# Editing a minibinder against a CBM20 domain-containing protein

The starting design is an 85-residue minibinder whose four strands and adjoining loops lie against a CBM20 domain-containing protein from Bacteroidota. The structures and binding outcomes here are all computed, not measured.

Target sequence: MKKVKFYFKLTSKGSLNNVFFYPEKEDTKIRLKVDSEGKKWESTEFELLVEDPFDYSLTVFGVSGTKWEAELKLVNKEGRHSFIKWEGVTGDTRRNISKRTKPVKNIPKDLTS

Starting design: QEFDFDPENGVAVVLEDETKDGNTVVVILVKIGTSDRVSAYALVYDKKGNFLSVEELVRFRESEIPSVVKNVRDLLKEHGYELKN

A model of the two together, with the target as the first chain:
Amino acid sequence: MKKVKFYFKLTSKGSLNNVFFYPEKEDTKIRLKVDSEGKKWESTEFELLVEDPFDYSLTVFGVSGTKWEAELKLVNKEGRHSFIKWEGVTGDTRRNISKRTKPVKNIPKDLTS
Amino acid sequence: QEFDFDPENGVAVVLEDETKDGNTVVVILVKIGTSDRVSAYALVYDKKGNFLSVEELVRFRESEIPSVVKNVRDLLKEHGYELKN
Repeated sequence: MKKVKFYFKLTSKGSLNNVFFYPEKEDTKIRLKVDSEGKKWESTEFELLVEDPFDYSLTVFGVSGTKWEAELKLVNKEGRHSFIKWEGVTGDTRRNISKRTKPVKNIPKDLTS
Repeated sequence: QEFDFDPENGVAVVLEDETKDGNTVVVILVKIGTSDRVSAYALVYDKKGNFLSVEELVRFRESEIPSVVKNVRDLLKEHGYELKN
């Protein structure tokens, strides 16, 4: 297990009702600040004790047909580095829902030091 | 544990019912990654089928699914939903 710092951001073409990002376990739900239009959802920088593969759940709720994109970045002394990118449309999983849960293997060791 | 999650998405509908004010509430379970954690959400729709709201009701372990499903109506009442029954 290794302590790793992250940053999460989601943007959408229309207002979303809610966004839930759970990295690994339920008691680490990441708080997201939302803008006044419900189109930008953003964390502070946060730390996790991380295992390989990196497990997570991203669940996006809104009126079906709302396009969105998101990114989870690794944070180190050199800055913020792309780690996972997502895109989707609400309704692509189930009515009003877009969900992503594919675990990520081989966490970049050179970015986590 | 036997519960009929969508195998690709890890989502299952466990209740669809009408509220006293004529809206529809749908309770879904959503699996969190590969962990044994599950979240239950209430989605609310008006009589025309327009999506009004979503609320996370509870997070729990997969082993608790039978209990959560059995008591889902009480869980909704605890969160302020008044069902027509």

Binder Tyr41 and Val54 share a strand surface that includes target Phe20 and Phe61, while binder Phe51 rests against target Asn17, Gly62 and Asn96. Other contacts follow the target from Thr93 to Lys99, and binder Glu56 pairs with target Lys29. Every edit is to the binder, and each variant is built from and compared with the best design so far.

## Glutamine in place of Val54, isoleucine in place of Arg59

How do these edits affect affinity for the target?

Result: Predicted affinity decreases. Gln54 keeps target Phe61 but trades packing against target Asn17 for contact with Phe20 and a hydrogen bond to Asn18. Ile59 touches target Tyr22 and Asp27 but lacks arginine's hydrogen bond to the Glu26 backbone. Either edit could be responsible.

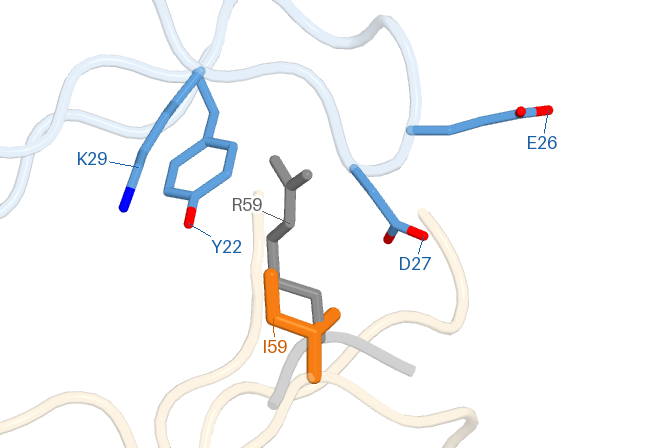
Isoleucine (orange) in place of Arg59 (gray), with target Tyr22, Glu26, Asp27 and Lys29 in blue. Throughout, dashed lines are the polar contacts of just the one model drawn; only those that persist from model to model count as bonds in the text.

## Isoleucine in place of Leu43

Can I order this variant without losing binding?

Result: No, predicted binding drops. The side chain shifts from target Ile97 to Phe61. Binder Ser35 gains contact with target Glu24, but binder Glu56 loses its salt bridge. Branching nearer the backbone may fit this strand position less well.

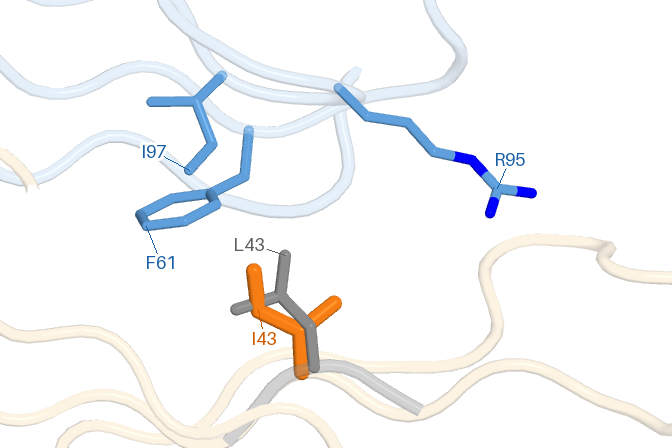
Isoleucine in place of Leu43, with target Phe61, Arg95 and Ile97.

## Glutamine in place of Val30, threonine in place of Arg59

Should this variant bind worse than the best design so far?

Result: Yes, it is predicted to bind worse. Gln30 keeps target Lys99 and adds a hydrogen bond to target Thr59. The binder's new threonine touches target Asp27 instead of Tyr22 and Glu26, and binder Ile32 leaves target Ser57. The losses apparently outweigh the new bond.

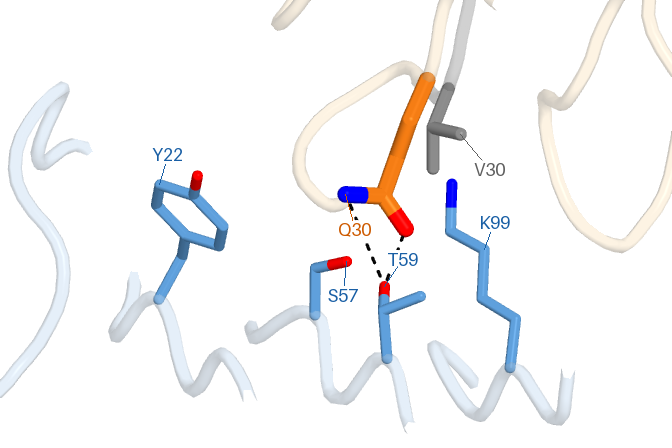
Glutamine in place of Val30, with target Tyr22, Ser57, Thr59 and Lys99.

## Tyrosine in place of Leu52

What does this edit do to affinity?

Result: No discernible effect is predicted, so the starting design stays. Leu52 only grazes target Asn17, and Tyr52 bonds to it through the backbone, which suggests the ring adds little.

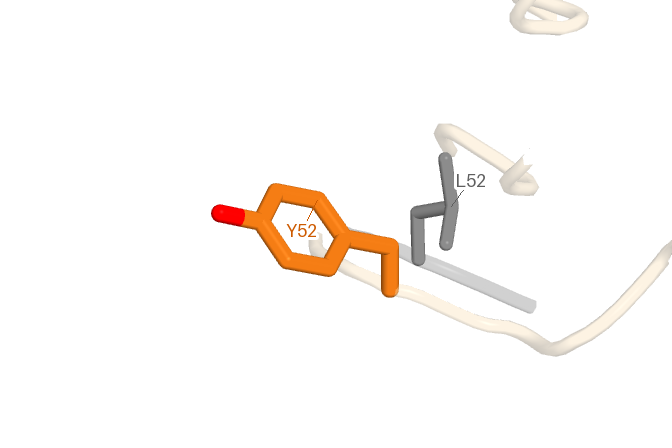
Tyrosine in place of Leu52, with no target residue close enough to draw.

## Isoleucine in place of Val11

Can I make this edit without weakening binding?

Result: Yes, binding is predicted to improve. Val11 scarcely reaches the target, whereas Ile11 packs against its Arg94, Ile97 and Lys99. One more carbon probably fills a gap while keeping a shape that suits a strand. Ile11 is carried forward.

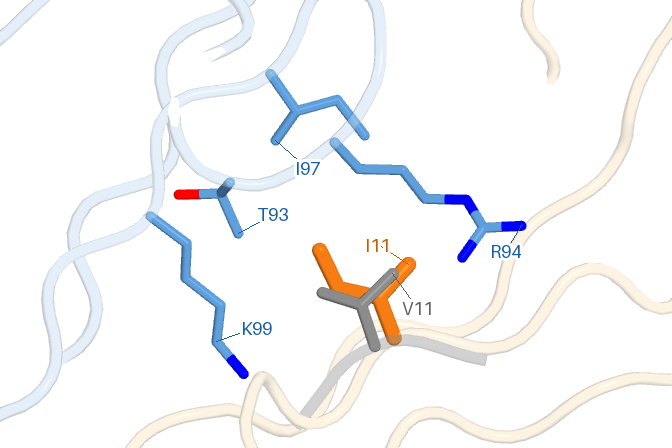
Isoleucine in place of Val11, with target Thr93, Arg94, Ile97 and Lys99.

## Phenylalanine in place of Tyr41, arginine in place of Glu56

Should we expect weaker binding from this pair?

Result: Yes, modelled binding is weaker. Phe41 still covers target Phe20 and Phe61. Arg56 retains target Phe20 and Tyr22 but loses the salt bridge to Lys29. Placing like charges together is a plausible cause, though neither edit is tested alone.

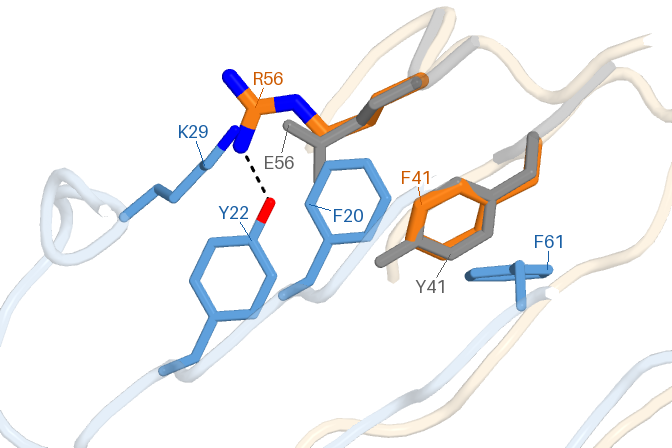
Phenylalanine in place of Tyr41 and arginine in place of Glu56, with target Phe20, Tyr22, Lys29 and Phe61.

## Tryptophan in place of Arg59

How does affinity respond to this edit?

Result: Computed affinity is about the same, and Arg59 stays. Both side chains lie against target Tyr22 and Asp27, so arginine seems replaceable here. New contacts from binder Arg37 and Ser39 bring no evident net gain.

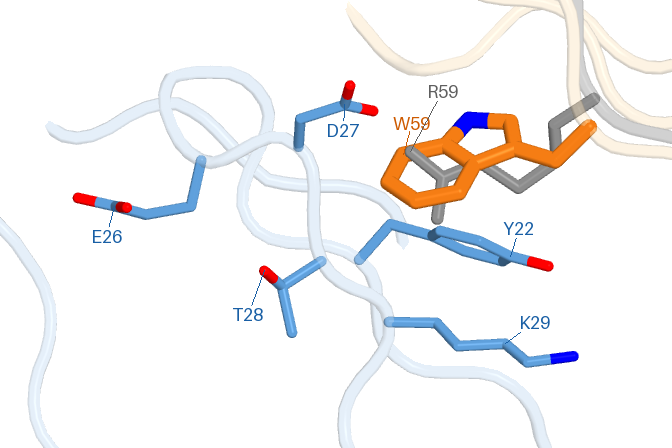
Tryptophan in place of Arg59, with target Tyr22 and Glu26 through Lys29.

## Threonine in place of Gly33, tryptophan in place of Tyr45

Can I order this pair without sacrificing binding?

Result: No, binding is expected to drop. Thr33 adds packing and a hydrogen bond to target Thr101, and Trp45 preserves tyrosine's contacts with target Arg95 and Asn96. The contacts do not explain the decline.

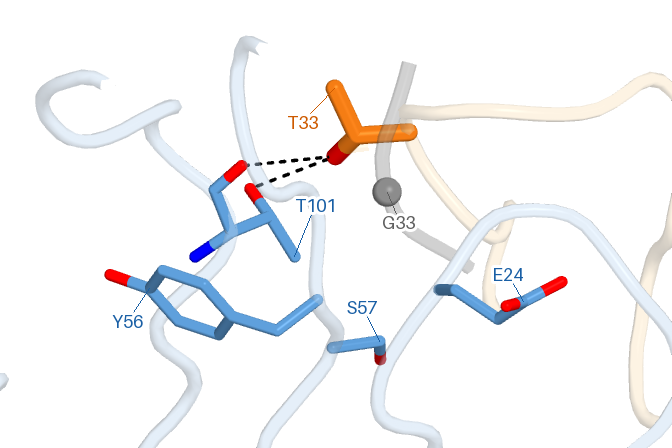
Threonine in place of Gly33, with target Glu24, Tyr56, Ser57 and Thr101.

## Isoleucine in place of both Val13 and Lys31

Should this variant bind worse than the best design so far?

Result: No, it is predicted to bind better. Ile13 settles against target Arg94, which valine only brushes, while Ile31 keeps the backbone hydrogen bond to target Lys99. The added packing may help, but neither edit is isolated. Both are carried forward.

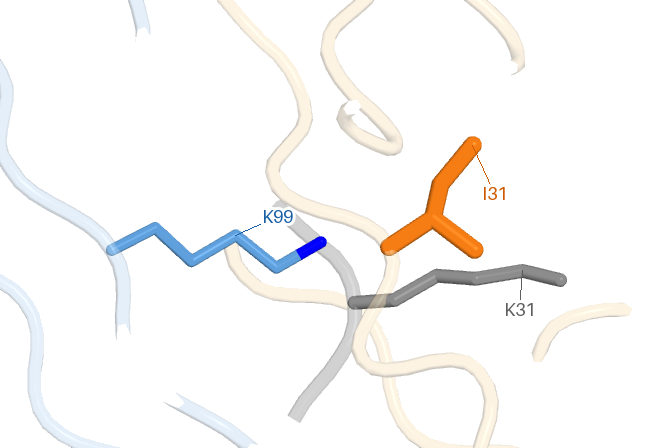
Isoleucine in place of Lys31, with target Lys99.

## Leucine in place of both Ile32 and Arg37

What effect do these edits have on affinity?

Result: Predicted affinity decreases sharply. Leu32 keeps target Ser57 but exchanges Glu24 for Tyr22. Leu37 still touches target Asp27 but cannot form arginine's salt bridge. That lost charge pair may matter, although contacts also shift at binder Thr34, Glu56 and Arg59.

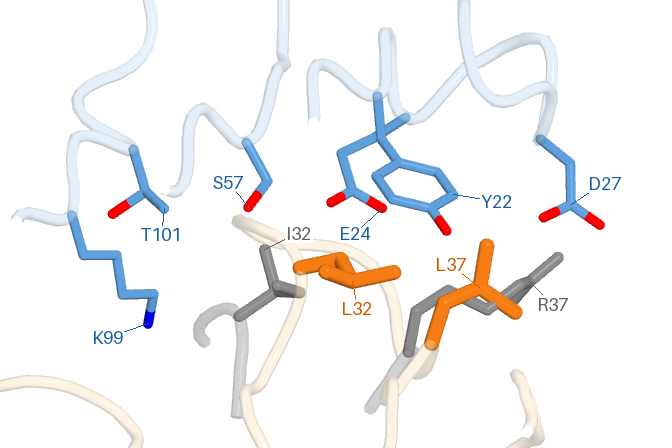
Leucine in place of Ile32 and Arg37, with target Tyr22, Glu24, Asp27 and Ser57.

## Glutamate in place of Asn9, lysine in place of Ile31

Can I make these edits without losing binding?

Result: No, computed binding drops. Both positions keep their backbone bonds to target Lys99, but Glu9 loses the hydrogen bond to the target's Thr93 backbone. Glutamate lacks asparagine's side-chain donor, which may contribute alongside the change at binder position 31.

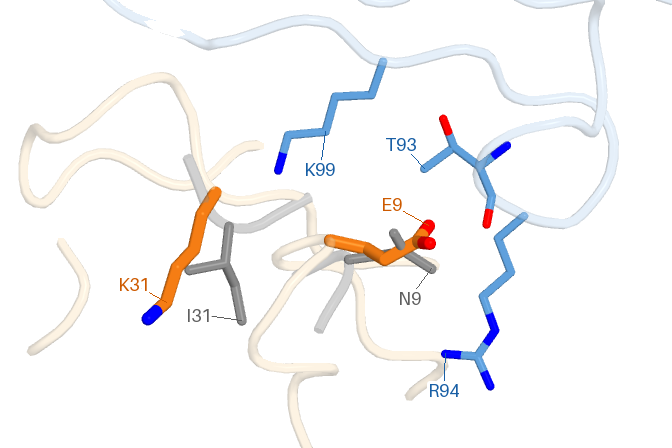
Glutamate in place of Asn9 and lysine in place of Ile31, with target Thr93, Arg94 and Lys99.

## Glutamine in place of Ile31

Should we expect this variant to bind less well?

Result: Yes, predicted binding is worse. The backbone bond to target Lys99 persists, so there is no clear local explanation. Elsewhere, binder Ile32 gains packing against target Tyr22 as binder Glu56 loses it, and binder Thr34 gains contacts with target Asp55.

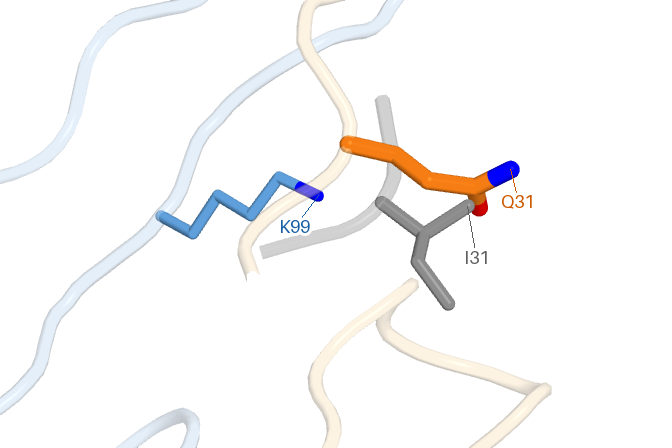
Glutamine in place of Ile31, with target Lys99.

## Arginine in place of Phe51, proline in place of Arg59

How does this pair affect affinity?

Result: Predicted affinity falls steeply, and the variant cannot be placed reliably on the target. Beforehand, Phe51 contacts target Asn17, Phe61, Gly62 and Asn96, and binder Arg59 pairs with target Glu24. Replacing the ring with a charge could disrupt packing, and proline could distort the fourth strand.

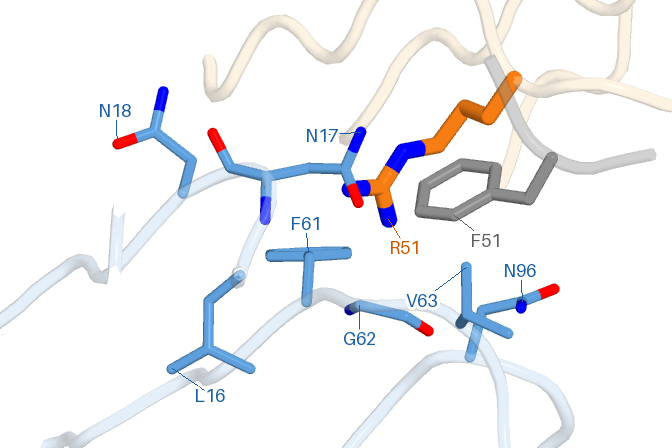
Arginine in place of Phe51, laid onto the earlier design's pose, with target Asn17, Phe61, Gly62 and Asn96.

## Valine in place of Ile13, alanine in place of Val54

Can I order this variant and preserve binding?

Result: No, modelled binding drops. Val13 hardly reaches target Arg94. Ala54 keeps target Phe61 but meets Asn17 and Asn18 through backbone hydrogen bonds instead of packing. Either shorter side chain may leave a gap.

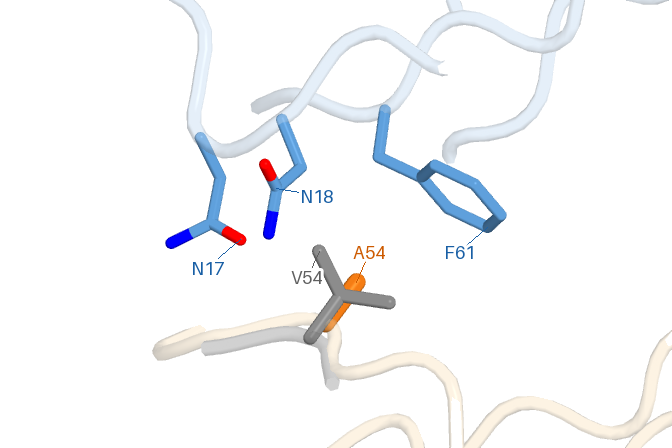
Alanine in place of Val54, with target Asn17, Asn18 and Phe61.

## Lysine in place of Ile31, serine in place of Ile32

Should this variant bind worse than the best design so far?

Result: No, it is expected to bind better. Lys31 keeps the backbone bond to target Lys99. Ser32 replaces packing against target Glu24 and Ser57 with a hydrogen bond to Glu24. A hydroxyl plausibly suits that acidic loop residue, though serine is not tested alone. Both edits are carried forward.

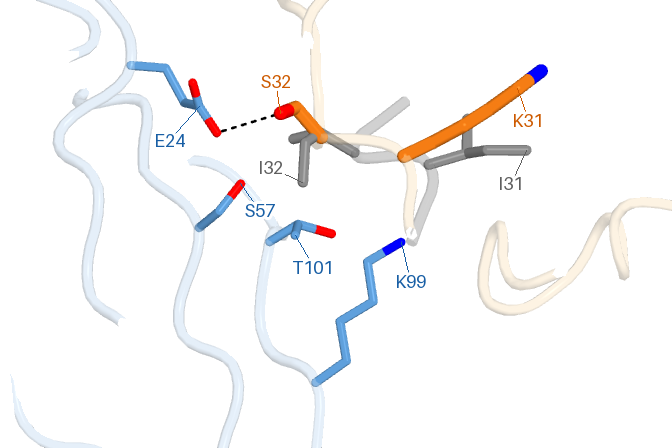
Lysine in place of Ile31 and serine in place of Ile32, with target Glu24, Ser57, Lys99 and Thr101.

## Asparagine in place of Phe51

What does this edit do to affinity?

Result: Predicted affinity decreases greatly. Asn51 hydrogen-bonds to target Asn17 but gives up the ring's packing against target Asn17, Phe61, Gly62 and Asn96. Binder Thr34 and Leu52 also lose hydrogen bonds, while Val54 gains one. A small polar group apparently cannot replace the broad aromatic surface.

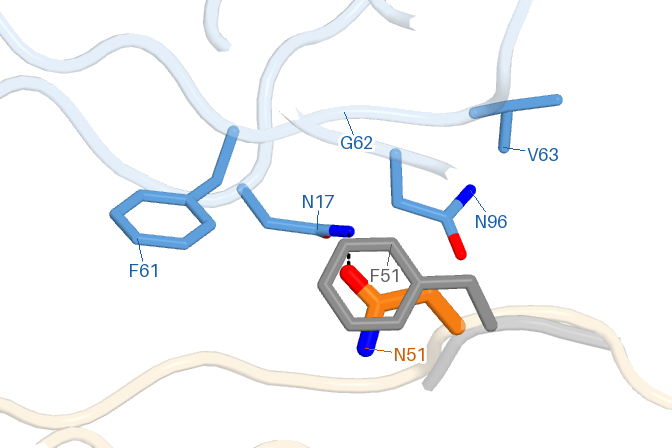
Asparagine in place of Phe51, with target Asn17, Phe61, Gly62 and Asn96.

## The best design overall

The best design has isoleucine in place of both Val11 and Val13, and serine in place of Ile32. It is predicted to bind far better than the start, with a confidently modelled interface.

Final design: QEFDFDPENGIAIVLEDETKDGNTVVVILVKSGTSDRVSAYALVYDKKGNFLSVEELVRFRESEIPSVVKNVRDLLKEHGYELKN

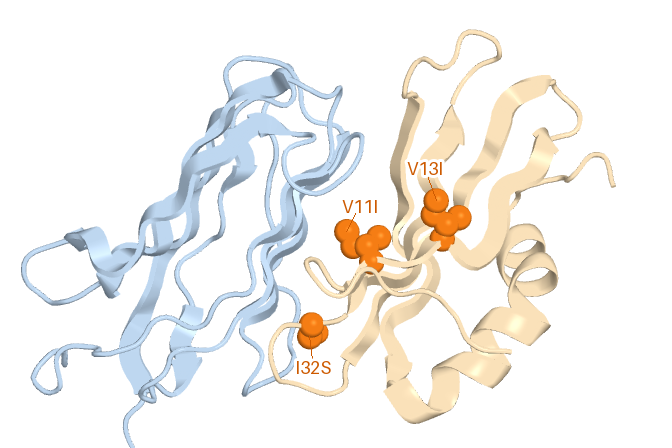
The final complex, with the target pale blue, the binder pale orange and side chains that differ from the start as orange spheres.

## What this target wants

The predictions favor nonpolar packing from binder Phe51 beside target Phe61, and from binder Ile11 against target Arg94 and Ile97. They also prefer leucine to isoleucine at binder position 43. Single edits support all three choices.

Paired edits suggest, less firmly, keeping the bulk of binder Ile13 and Val54 and matching the target's polar groups. That means an acid at binder position 56 for target Lys29, a base at 37 for target Asp27, a small hydroxyl at 32 for target Glu24, and a donor at 9 for the target's Thr93 backbone.

The predictions disfavor a polar residue at binder position 51, glutamine at 31, and variants that break the salt bridges at 37 or 56. A new hydrogen bond alone does not ensure better predicted binding.